# Reshaping the interface of a minibinder against a Mesorhizobium DUF4145 protein

The target was the DUF4145 domain-containing protein from Mesorhizobium sp. J8.

Target sequence: MTMRFDSDGRMFSTAIFPAAKIAHEDIPDPARKFLQQAYETLHAPDAAAVMAGSAVDAMLKAHKLVDGSLYSRIDDALKQNLLTDGMAKWAHSVRLGSNRPRHADEKRPHVSADEARQSVEFAEALGNFLFVLTAKIDRGIKAAEEAEKSPAT

Starting binder sequence: MKYTDENLPKKIAKKVDKAYEKYAKQGYEVNAFVGEDEDNYYANILVTDKNGYWYPVEEIEVKKEDAQ

A model of the two together, with the target as the first chain:
């Protein structure tokens, strides 16, 4: 998938007013690509919810939480204090939205636009928490260590 | 390419592994998303083409009572 911009910086995809967000470079693949595709599919809420669930699953796998399904992976993350209770509850809501059969029956309606947006927001927040914040901290430590070397003193 | 999830029930694990092999032989990069609800395990089999866009290509479902 190639993102294109005209001379005004606008994207040529289906985005009309705000350009789709760009998933942060510090988030590892395939989680980053799932999150990017979730941003790009918010106009199709069921697809965005599946991509957000896929992103969350991949993020937890990148933290070596590889046992069982996404359900048990979230619970393991809570038990290891990688997630707070509130984060785990929100992660389970994202899981439920993404576990829906593709041919949802009348009793299980399609994902709403608001539900999809919430799922993508969680995936972004988790990616920031697990990967982006850590990378910023590491770069800050490295810069501080380099500033402590000879030139300043 | 092998599935990455450990300790899944054998029936869903075997079906996911078979799907991985099928699409990997066709040249796709493959990812499986395994979920569950009260009654079932699911797998969504995703592949990417040369452009890096992910597509769902197969759904697998196994009842939990059958997966034991």
């Amino acid at each position: 998938m190639t993102m294109r911009f005209d001379s005004d910086g606008r994207m040529f995809s289906t985005a009309i007013f705000p350009a789709a967000k760009i998933a942060h470079e510090d988030i590892p693949d395939p989680a980053r690509k799932f999150l990017q595709q979730a941003y790009e599919t918010l106009h199709a809420p069921d697809a965005a919810a599946v991509m957000a669930g896929s992103a969350v699953d991949a993020m937890l796998k990148a933290h070596k939480l590889v046992d069982g399904s996404l359900y048990s992976r979230i619970d393991d993350a809570l038990k290891q204090n990688l997630l707070t209770d509130g984060m785990a509850k929100w992660a389970h809501s994202v899981r439920l939205g993404s576990n829906r059969p593709r041919h949802a029956d009348e009793k299980r309606p399609h994902v709403s636009a608001d539900e999809a947006r919430q799922s993508v927001e969680f995936a972004e927040a988790l990616g920031n928490f697990l990967f982006v914040l850590t990378a910023k901290i590491d770069r800050g430590i490295k810069a501080a260590e380099e500033a402590e070397k000879s030139p300043a003193t | 390419m092998k599935y990455t999830d450990e300790n899944l029930p054998k029936k869903i694990a075997k079906k996911v592994d078979k799907a991985y092999e099928k699409y990997a032989k066709q040249g796709y990069e493959v990812n499986a998303f395994v979920g569950e609800d009260e009654d079932n395990y699911y797998a969504n089999i995703l592949v990417t083409d040369k452009n890096g866009y992910w597509y769902p290509v197969e759904e697998i479902e196994v009842k939990k009572e059958d997966a034991q």

Every structure and binding outcome here came from computation, not experiment.

## Variant 1

When asparagine 31 to tyrosine and threonine 48 to glutamate were introduced into the starting design, predicted binding improved, and this variant became the current lead.

On the binder's first strand, Asn31 had touched only the target's Phe34. The longer tyrosine also lay against target Pro30 and Ala58, and hydrogen-bonded to Asp57, Lys61 and the Ala58 backbone. A ring tipped with a hydroxyl seemed well suited to this hydrophobic patch with its charged rim. On the second strand, Thr48 had made no lasting contact, whereas Glu48 formed a salt bridge with target Lys33. Either swap, or both, could have produced the gain.

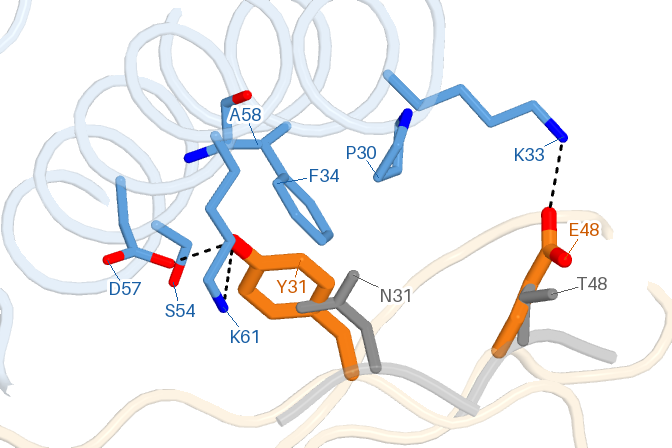
Asparagine 31 to tyrosine and threonine 48 to glutamate, with old side chains in gray, new ones in orange, and target residues including Lys33, Phe34, Asp57 and Lys61 in blue. Here and below, any dashes link polar atoms that lie close in one sampled model; the text goes by what most predictions agree on, which may be fewer bonds.

## Variant 2

Tyrosine 42 to histidine with leucine 46 to asparagine gave a far worse predicted binder than the current lead. On the binder's second strand, Tyr42 had rested against target Asn99 and Leu46 against target Met51. The variant could not be placed reliably, so its contacts were unknown. Shrinking the ring and putting a polar amide beside methionine may both have cost packing.

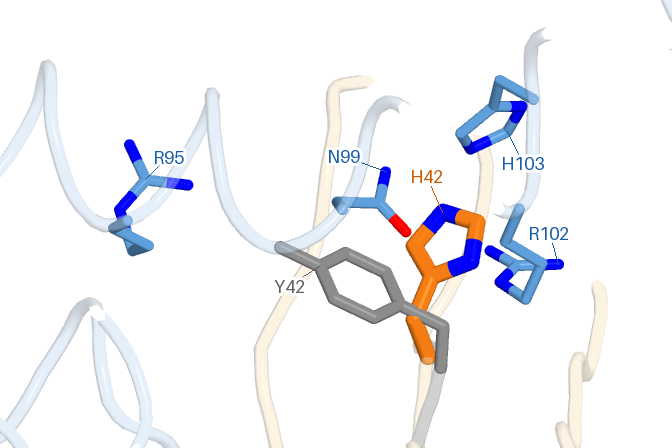
Tyrosine 42 to histidine, overlaid on the lead's pose, with target Arg95, Asn99, Arg102 and His103.

## Variant 3

For the variant with tyrosine 42 to leucine and leucine 46 to valine, binding was predicted to deteriorate sharply, and no dependable complex emerged. Both replacements were hydrophobic but smaller than the originals. Greasiness alone was apparently not enough, and at least one position may have needed its original reach or shape to meet target Asn99 or Met51.

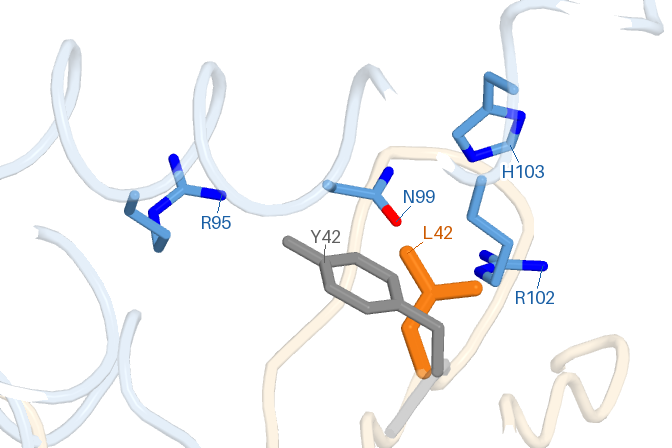
Tyrosine 42 to leucine, overlaid on the lead's pose, with target Arg95, Asn99, Arg102 and His103.

## Variant 4

Modelled binding, given proline 56 to histidine and glutamate 59 to arginine, dropped steeply. On the lead's third strand, Pro56 had had no regular partner and Glu59 had lain against target Arg102. His56 now touched target Phe34, Val50 and Met51 and hydrogen-bonded to Ser54, while Arg59 met target Lys33 and Phe34. The binder had docked differently, however, so these were not simple additions to the old interface. Reversing the charge beside target Arg102 may have disfavored the original arrangement.

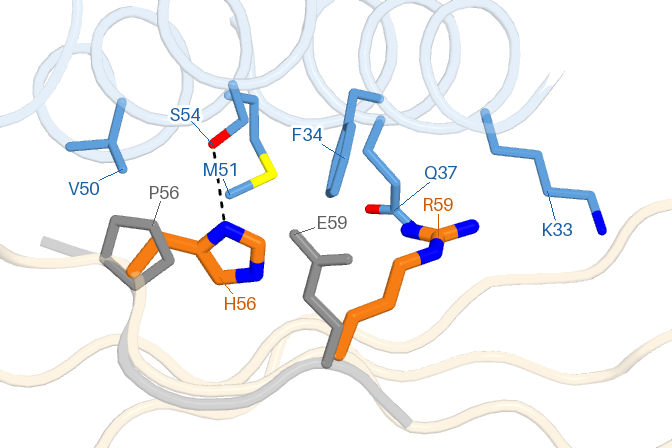
Proline 56 to histidine and glutamate 59 to arginine, with the old binder laid onto the new pose, near target Lys33, Phe34, Met51 and Ser54.

## Variant 5

When aspartate 5 to asparagine, aspartate 49 to threonine and glutamate 59 to lysine entered the current lead, predicted binding declined severely. The binder's loop residue Asp5 had hydrogen-bonded to the backbone of target Gly68 while pressing against the like-charged Asp67, so a neutral amide looked chemically harmless. Binder Asp49 had made no persistent contact. Lys59 would again have put positive charge near target Arg102, but without a trustworthy pose that explanation remained a guess.

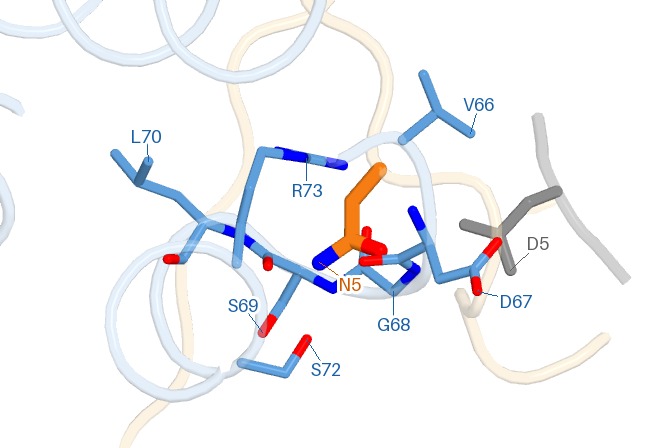
Aspartate 5 to asparagine, superposed on the lead's pose, near target Asp67, Gly68 and Arg73.

## Variant 6

Tyrosine 31 to phenylalanine with isoleucine 60 to aspartate made a much poorer binder in the prediction. Phe31 covered the same patch but, lacking the hydroxyl, lost the hydrogen bonds to target Asp57, Lys61 and Ala58. The binder shifted, and its Asp5 left target Asp67 and Gly68. The missing hydroxyl was a natural suspect. Binder position 60 had no steady target contact in either form, though a charge there could have unsettled the third strand.

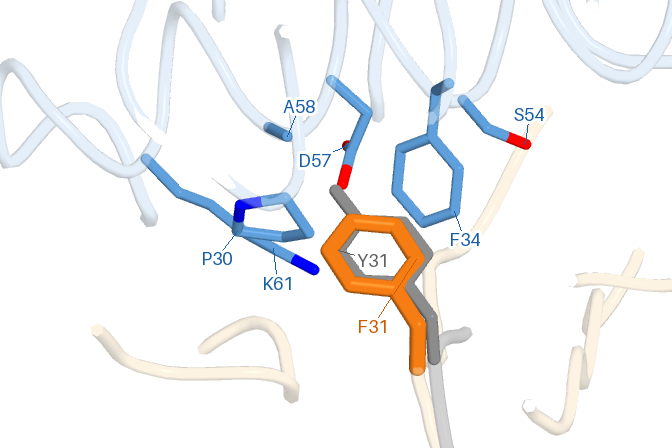
Tyrosine 31 to phenylalanine among target Pro30, Phe34, Asp57, Ala58 and Lys61.

## Variant 7

For the variant combining leucine 8 to arginine, glutamate 36 to proline and tyrosine 55 to leucine, computed binding deteriorated greatly. Binder Leu8 had nestled against target Gly68 and Ser69, which arginine only grazed. Binder Glu36 had contacted target Ser69 and Tyr71, with a hydrogen bond to Ser69 and a backbone hydrogen bond to Arg95. Proline kept only the packing against Ser69, and its constrained backbone probably suited the strand poorly. Neither residue at binder position 55 engaged the target consistently.

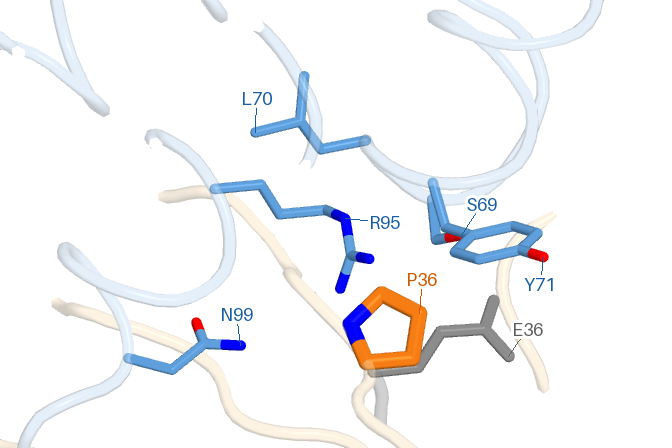
Glutamate 36 to proline beside target Ser69, Tyr71 and Arg95.

## Variant 8

Predicted binding, given tyrosine 31 to lysine, phenylalanine 33 to lysine and isoleucine 60 to valine, fell far below that of the current lead. Binder Phe33 had covered target Gly53, Ser54, Asp57 and Leu70, alongside the patch held by Tyr31, while Ile60 had no stable target partner. Lysines might have paired with target Asp57, but no convincing docking was found. Flexible, charged chains were probably poor substitutes for rings lying against a helix.

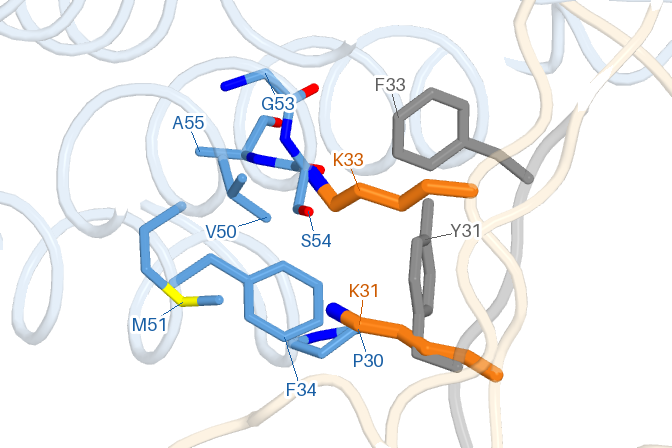
Tyrosine 31 and phenylalanine 33 to lysine, overlaid on the lead's pose, near target Pro30, Phe34, Gly53 and Ser54.

## Variant 9

When asparagine 7 to aspartate, phenylalanine 33 to threonine and tryptophan 54 to phenylalanine were introduced, predicted binding declined. Binder Asp7 brought negative charge close to target Asp67, and the small Thr33 retained only target Asp57. Elsewhere, binder Tyr31 lost its hydrogen bonds to target Asp57 and Ala58, and Leu8 left target Ser69. Phe54 looked the least disruptive swap, since it preserved tryptophan's contacts with target Phe34, Met51 and Gln37 and also reached Lys33.

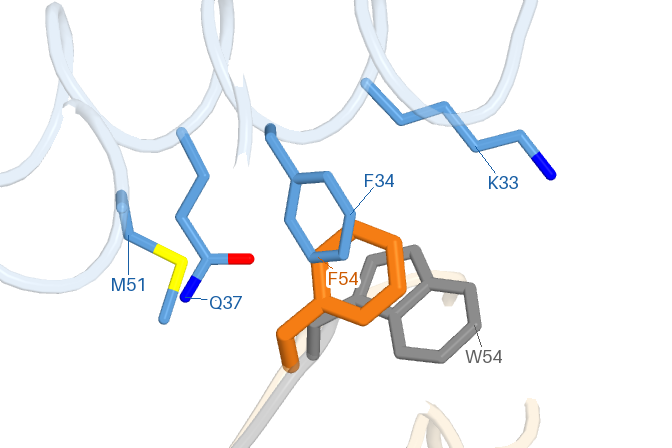
Tryptophan 54 to phenylalanine against target Lys33, Phe34, Gln37 and Met51.

## Variant 10

Asparagine 44 to phenylalanine with glutamate 61 to leucine yielded a weaker predicted binder. On the second strand, Asn44 had only brushed target Val50 and Ser98, whereas Phe44 packed against Val50. Binder Leu61 gained a glancing contact with target Pro101. The binder moved, bringing its Tyr31 onto target Asp57 and Tyr42 onto target Ser98, but its Asp5 and Leu8 lost packing with target Asp67 and Ser69, respectively. Accommodating the new ring may have pulled that loop away.

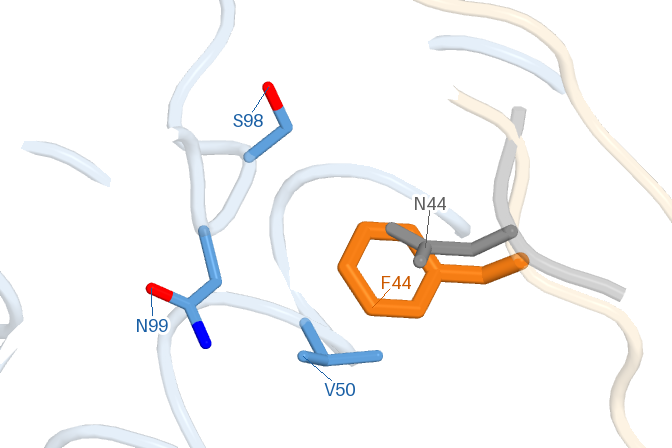
Asparagine 44 to phenylalanine near target Val50, Ser98 and Asn99.

## Variant 11

For the variant with aspartate 5 to threonine, valine 34 to alanine and tyrosine 55 to histidine, binding was expected to deteriorate. Thr5 gave up the contacts with target Asp67 and Gly68. Ala34 kept the main-chain hydrogen bond to target Leu70 but no longer reached Ser69, and His55, like the tyrosine, found no lasting partner. Binder Pro56 picked up target Met51, while binder Glu6 came close to target Asp67. Lost packing and this new like-charge encounter may have outweighed the gain.

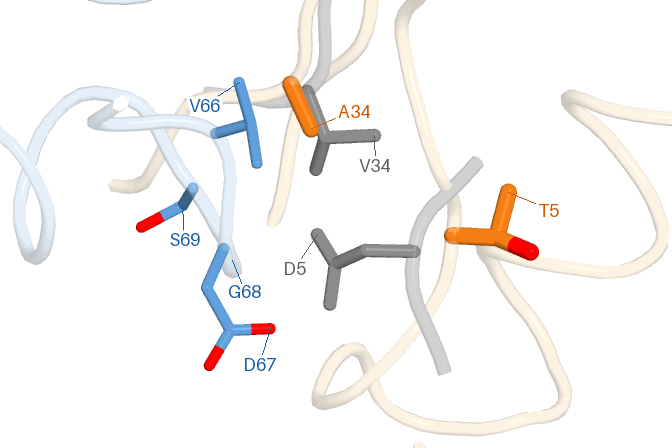
Aspartate 5 to threonine and valine 34 to alanine along target Val66, Asp67, Gly68 and Ser69.

## Variant 12

Computed binding, given glutamate 59 to leucine and glutamate 61 to isoleucine, dropped heavily, and the binder's placement became uncertain. Of these third-strand residues, only Glu59 had consistently touched the target, at Arg102. Losing an acid near that arginine fitted the earlier results at position 59, although each had involved other swaps.

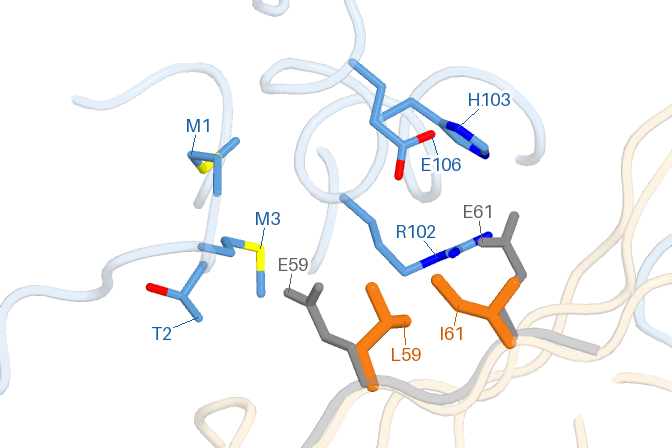
Glutamate 59 to leucine and glutamate 61 to isoleucine, superposed on the lead's pose, with target residues including Arg102, His103 and Glu106.

## Variant 13

When tyrosine 42 to phenylalanine and aspartate 49 to proline went into the current lead, predicted binding declined sharply. No reliable pose showed whether the ring still met target Asn99. The lost hydroxyl may have mattered, or proline may have distorted the binder's second strand, even at a position that had not steadily touched the target.

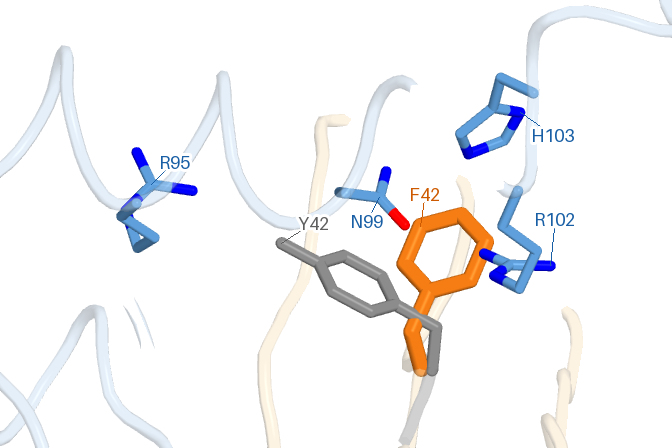
Tyrosine 42 to phenylalanine, overlaid on the lead's pose, with target Arg95, Asn99, Arg102 and His103.

## Variant 14

Tyrosine 31 to phenylalanine with valine 34 to leucine produced a far weaker modelled binder, with no well-defined docking. Phenylalanine again removed the hydroxyl facing target Asp57 and Lys61. Leucine added bulk where binder Val34 had touched target Ser69 and paired with the Leu70 backbone. This repeat strengthened the case for the hydroxyl without isolating it.

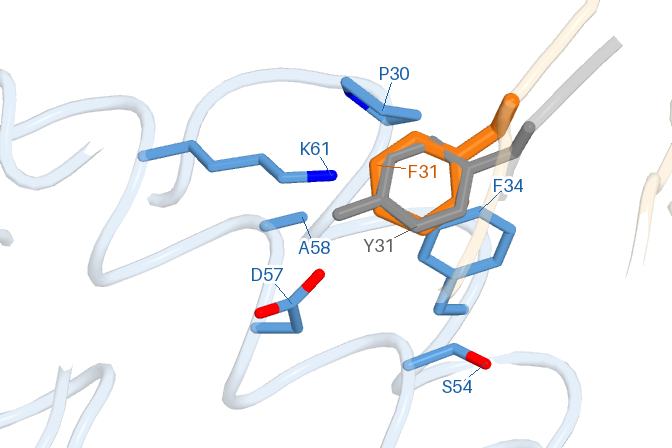
Tyrosine 31 to phenylalanine, shown with target Pro30, Phe34, Asp57 and Lys61.

## Variant 15

For the variant carrying threonine 4 to serine, asparagine 7 to glycine and glutamate 36 to aspartate, binding was predicted to improve. It became the current lead, with all three swaps carried forward.

The shorter Asp36 let go of target Ser69 and Tyr71, but formed a salt bridge with Arg95 and had backbone hydrogen bonds with Arg95 and Asn99. Binder Ser4 merely grazed target Val66, and Gly7 lost asparagine's faint contact with target Asp67. Between them, Asp5 left target Asp67 and Gly68, and Glu6 took up a main-chain hydrogen bond with Gly68. Binder Trp54 also reached target Lys33. The salt bridge and the relief of repulsion in the loop were both plausible contributors.

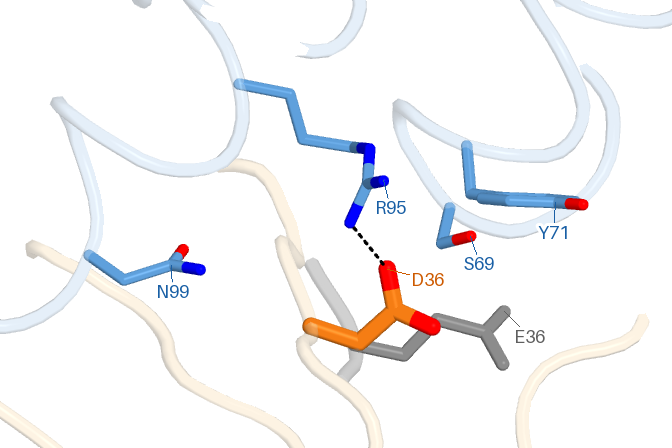
Glutamate 36 to aspartate among target Ser69, Tyr71, Arg95 and Asn99.

## Variant 16

Predicted binding, given glycine 52 to alanine and tyrosine 53 to glutamine, dropped far below that of the new lead. On the binder's third strand, Gly52 had skimmed target Lys33 and Gln37, and Tyr53 had leaned on Gln37. The variant had no credible pose to inspect. Alanine may have strained a backbone shape that suited glycine, or glutamine may have lacked the ring's packing surface.

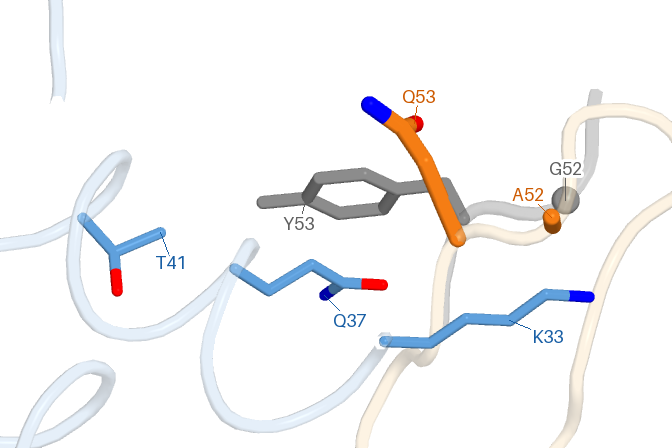
Glycine 52 to alanine and tyrosine 53 to glutamine, overlaid on the lead's pose, near target Lys33, Gln37 and Thr41.

## Variant 17

When valine 30 to alanine and glycine 35 to phenylalanine were introduced, modelled binding improved, and the variant became the current lead.

On the first strand, Gly35 had scarcely reached target Asn99. Phenylalanine spread across target Leu70, Gly97 and Asn99, apparently filling space that glycine had left empty. Target Gly97 also gained packing from binder Phe33 and a hydrogen bond to its backbone from binder Asn44. Binder Asp36 met target Ser69 but lost its backbone hydrogen bond with Arg95, and Trp54 left target Lys33. Binder position 30 made no regular contact in either form, so the ring was the likelier cause, though it was not tested alone.

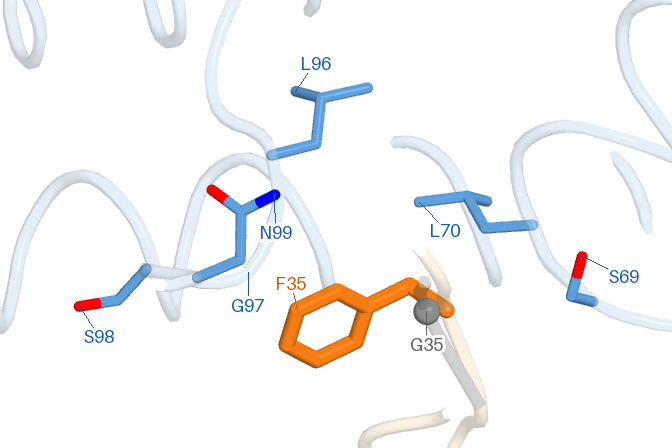
Glycine 35 to phenylalanine beside target Leu70, Gly97, Ser98 and Asn99.

## Variant 18

Phenylalanine 33 to isoleucine, valine 34 to isoleucine and glutamate 38 to aspartate together made a worse predicted binder. Ile33 kept target Ser54 and Asp57 but missed Gly53 and Gly97, and the binder's Phe35 and Asn44 lost Gly97 too. Ile34 held the main-chain bond to target Leu70 without packing against Ser69. Binder loop position 38 remained unengaged. Glycines leave their backbone exposed, and a flat ring probably covered that surface better than a branched chain.

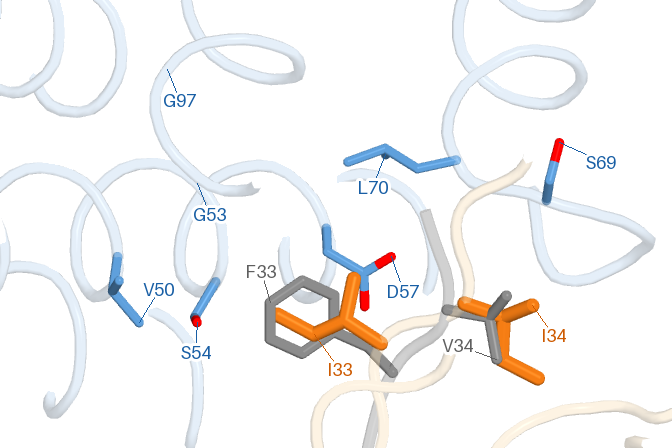
Phenylalanine 33 and valine 34 to isoleucine, near target Gly53, Ser54, Asp57, Ser69, Leu70 and Gly97.

## Variant 19

For the variant with phenylalanine 33 to isoleucine and aspartate 66 to glutamate, computed binding deteriorated. Ile33 again missed target Gly53 and Gly97, binder Phe35 and Asn44 again lost Gly97, and binder Leu46 slipped off target Met51. Neither acid at binder position 66 had a steady partner. Similar losses with different companion swaps pointed toward the missing ring as the shared cause.

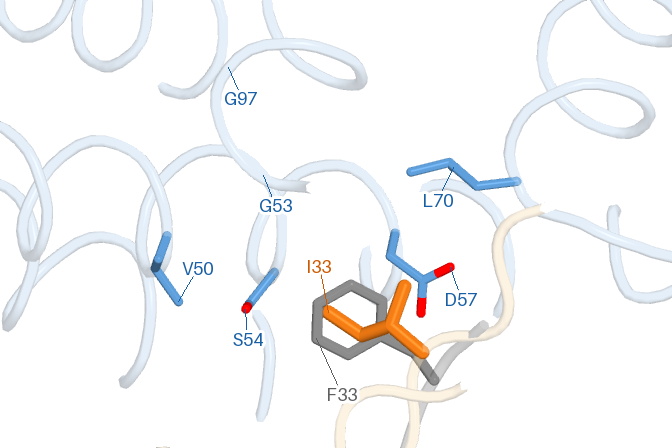
Phenylalanine 33 to isoleucine with target Gly53, Ser54, Asp57 and Gly97.

## The final design and what the predictions favored

Variant 17 was the best overall, with a confidently modelled interface and far better predicted binding than the start. It carried Tyr31 and Glu48 from variant 1, Ser4, Gly7 and Asp36 from variant 15, and its own Ala30 and Phe35.

Final binder sequence: MKYSDEGLPKKIAKKVDKAYEKYAKQGYEAYAFVFDDEDNYYANILVEDKNGYWYPVEEIEVKKEDAQ

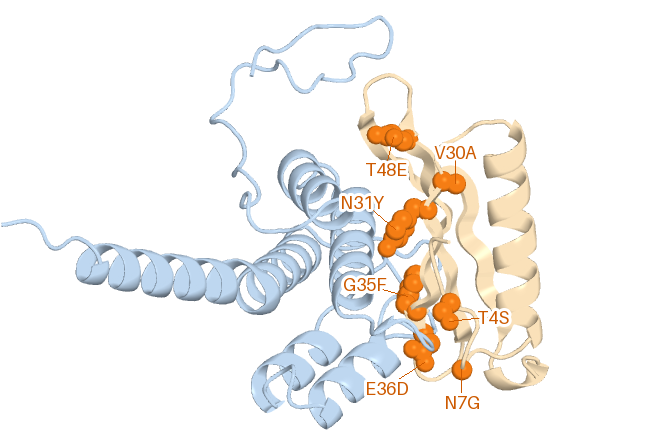
The whole final complex, with the target in pale blue, the binder in pale orange and side chains that differ from the start as orange spheres.

The predictions favored a row of aromatic side chains on the binder's first strand. Tyr31 offered a ring to target Phe34 and a hydroxyl to Asp57 and Lys61. Phe33 covered target Gly53, Ser54, Asp57 and Gly97, and Phe35 met target Leu70, Gly97 and Asn99. Alongside them, a compact Val34 paired its backbone with target Leu70, and a short, acidic Asp36 hydrogen-bonded to target Ser69. In the binder's early loop, Ser4, the Glu6 backbone and Leu8 followed the target from Val66 to Ser69.

On the other strands, the favored design set Tyr42 against target Asn99 and Arg100, a small polar Asn44 at the backbone of target Gly97, hydrophobic Leu46 on target Met51, and acidic Glu48 opposite target Lys33. The binder's aromatic Tyr53 and Trp54 together covered target Gln37, Phe34 and Met51.

Because swaps always came in groups, the cautions remained inferences. The predictions disfavored binders that lost the hydroxyl at 31 or the ring at 33, shrank 42 and 46, enlarged 44, put proline at 36 or 49, replaced Gly52 and Tyr53, gave up Glu59, or brought another acid close to the target's Asp67.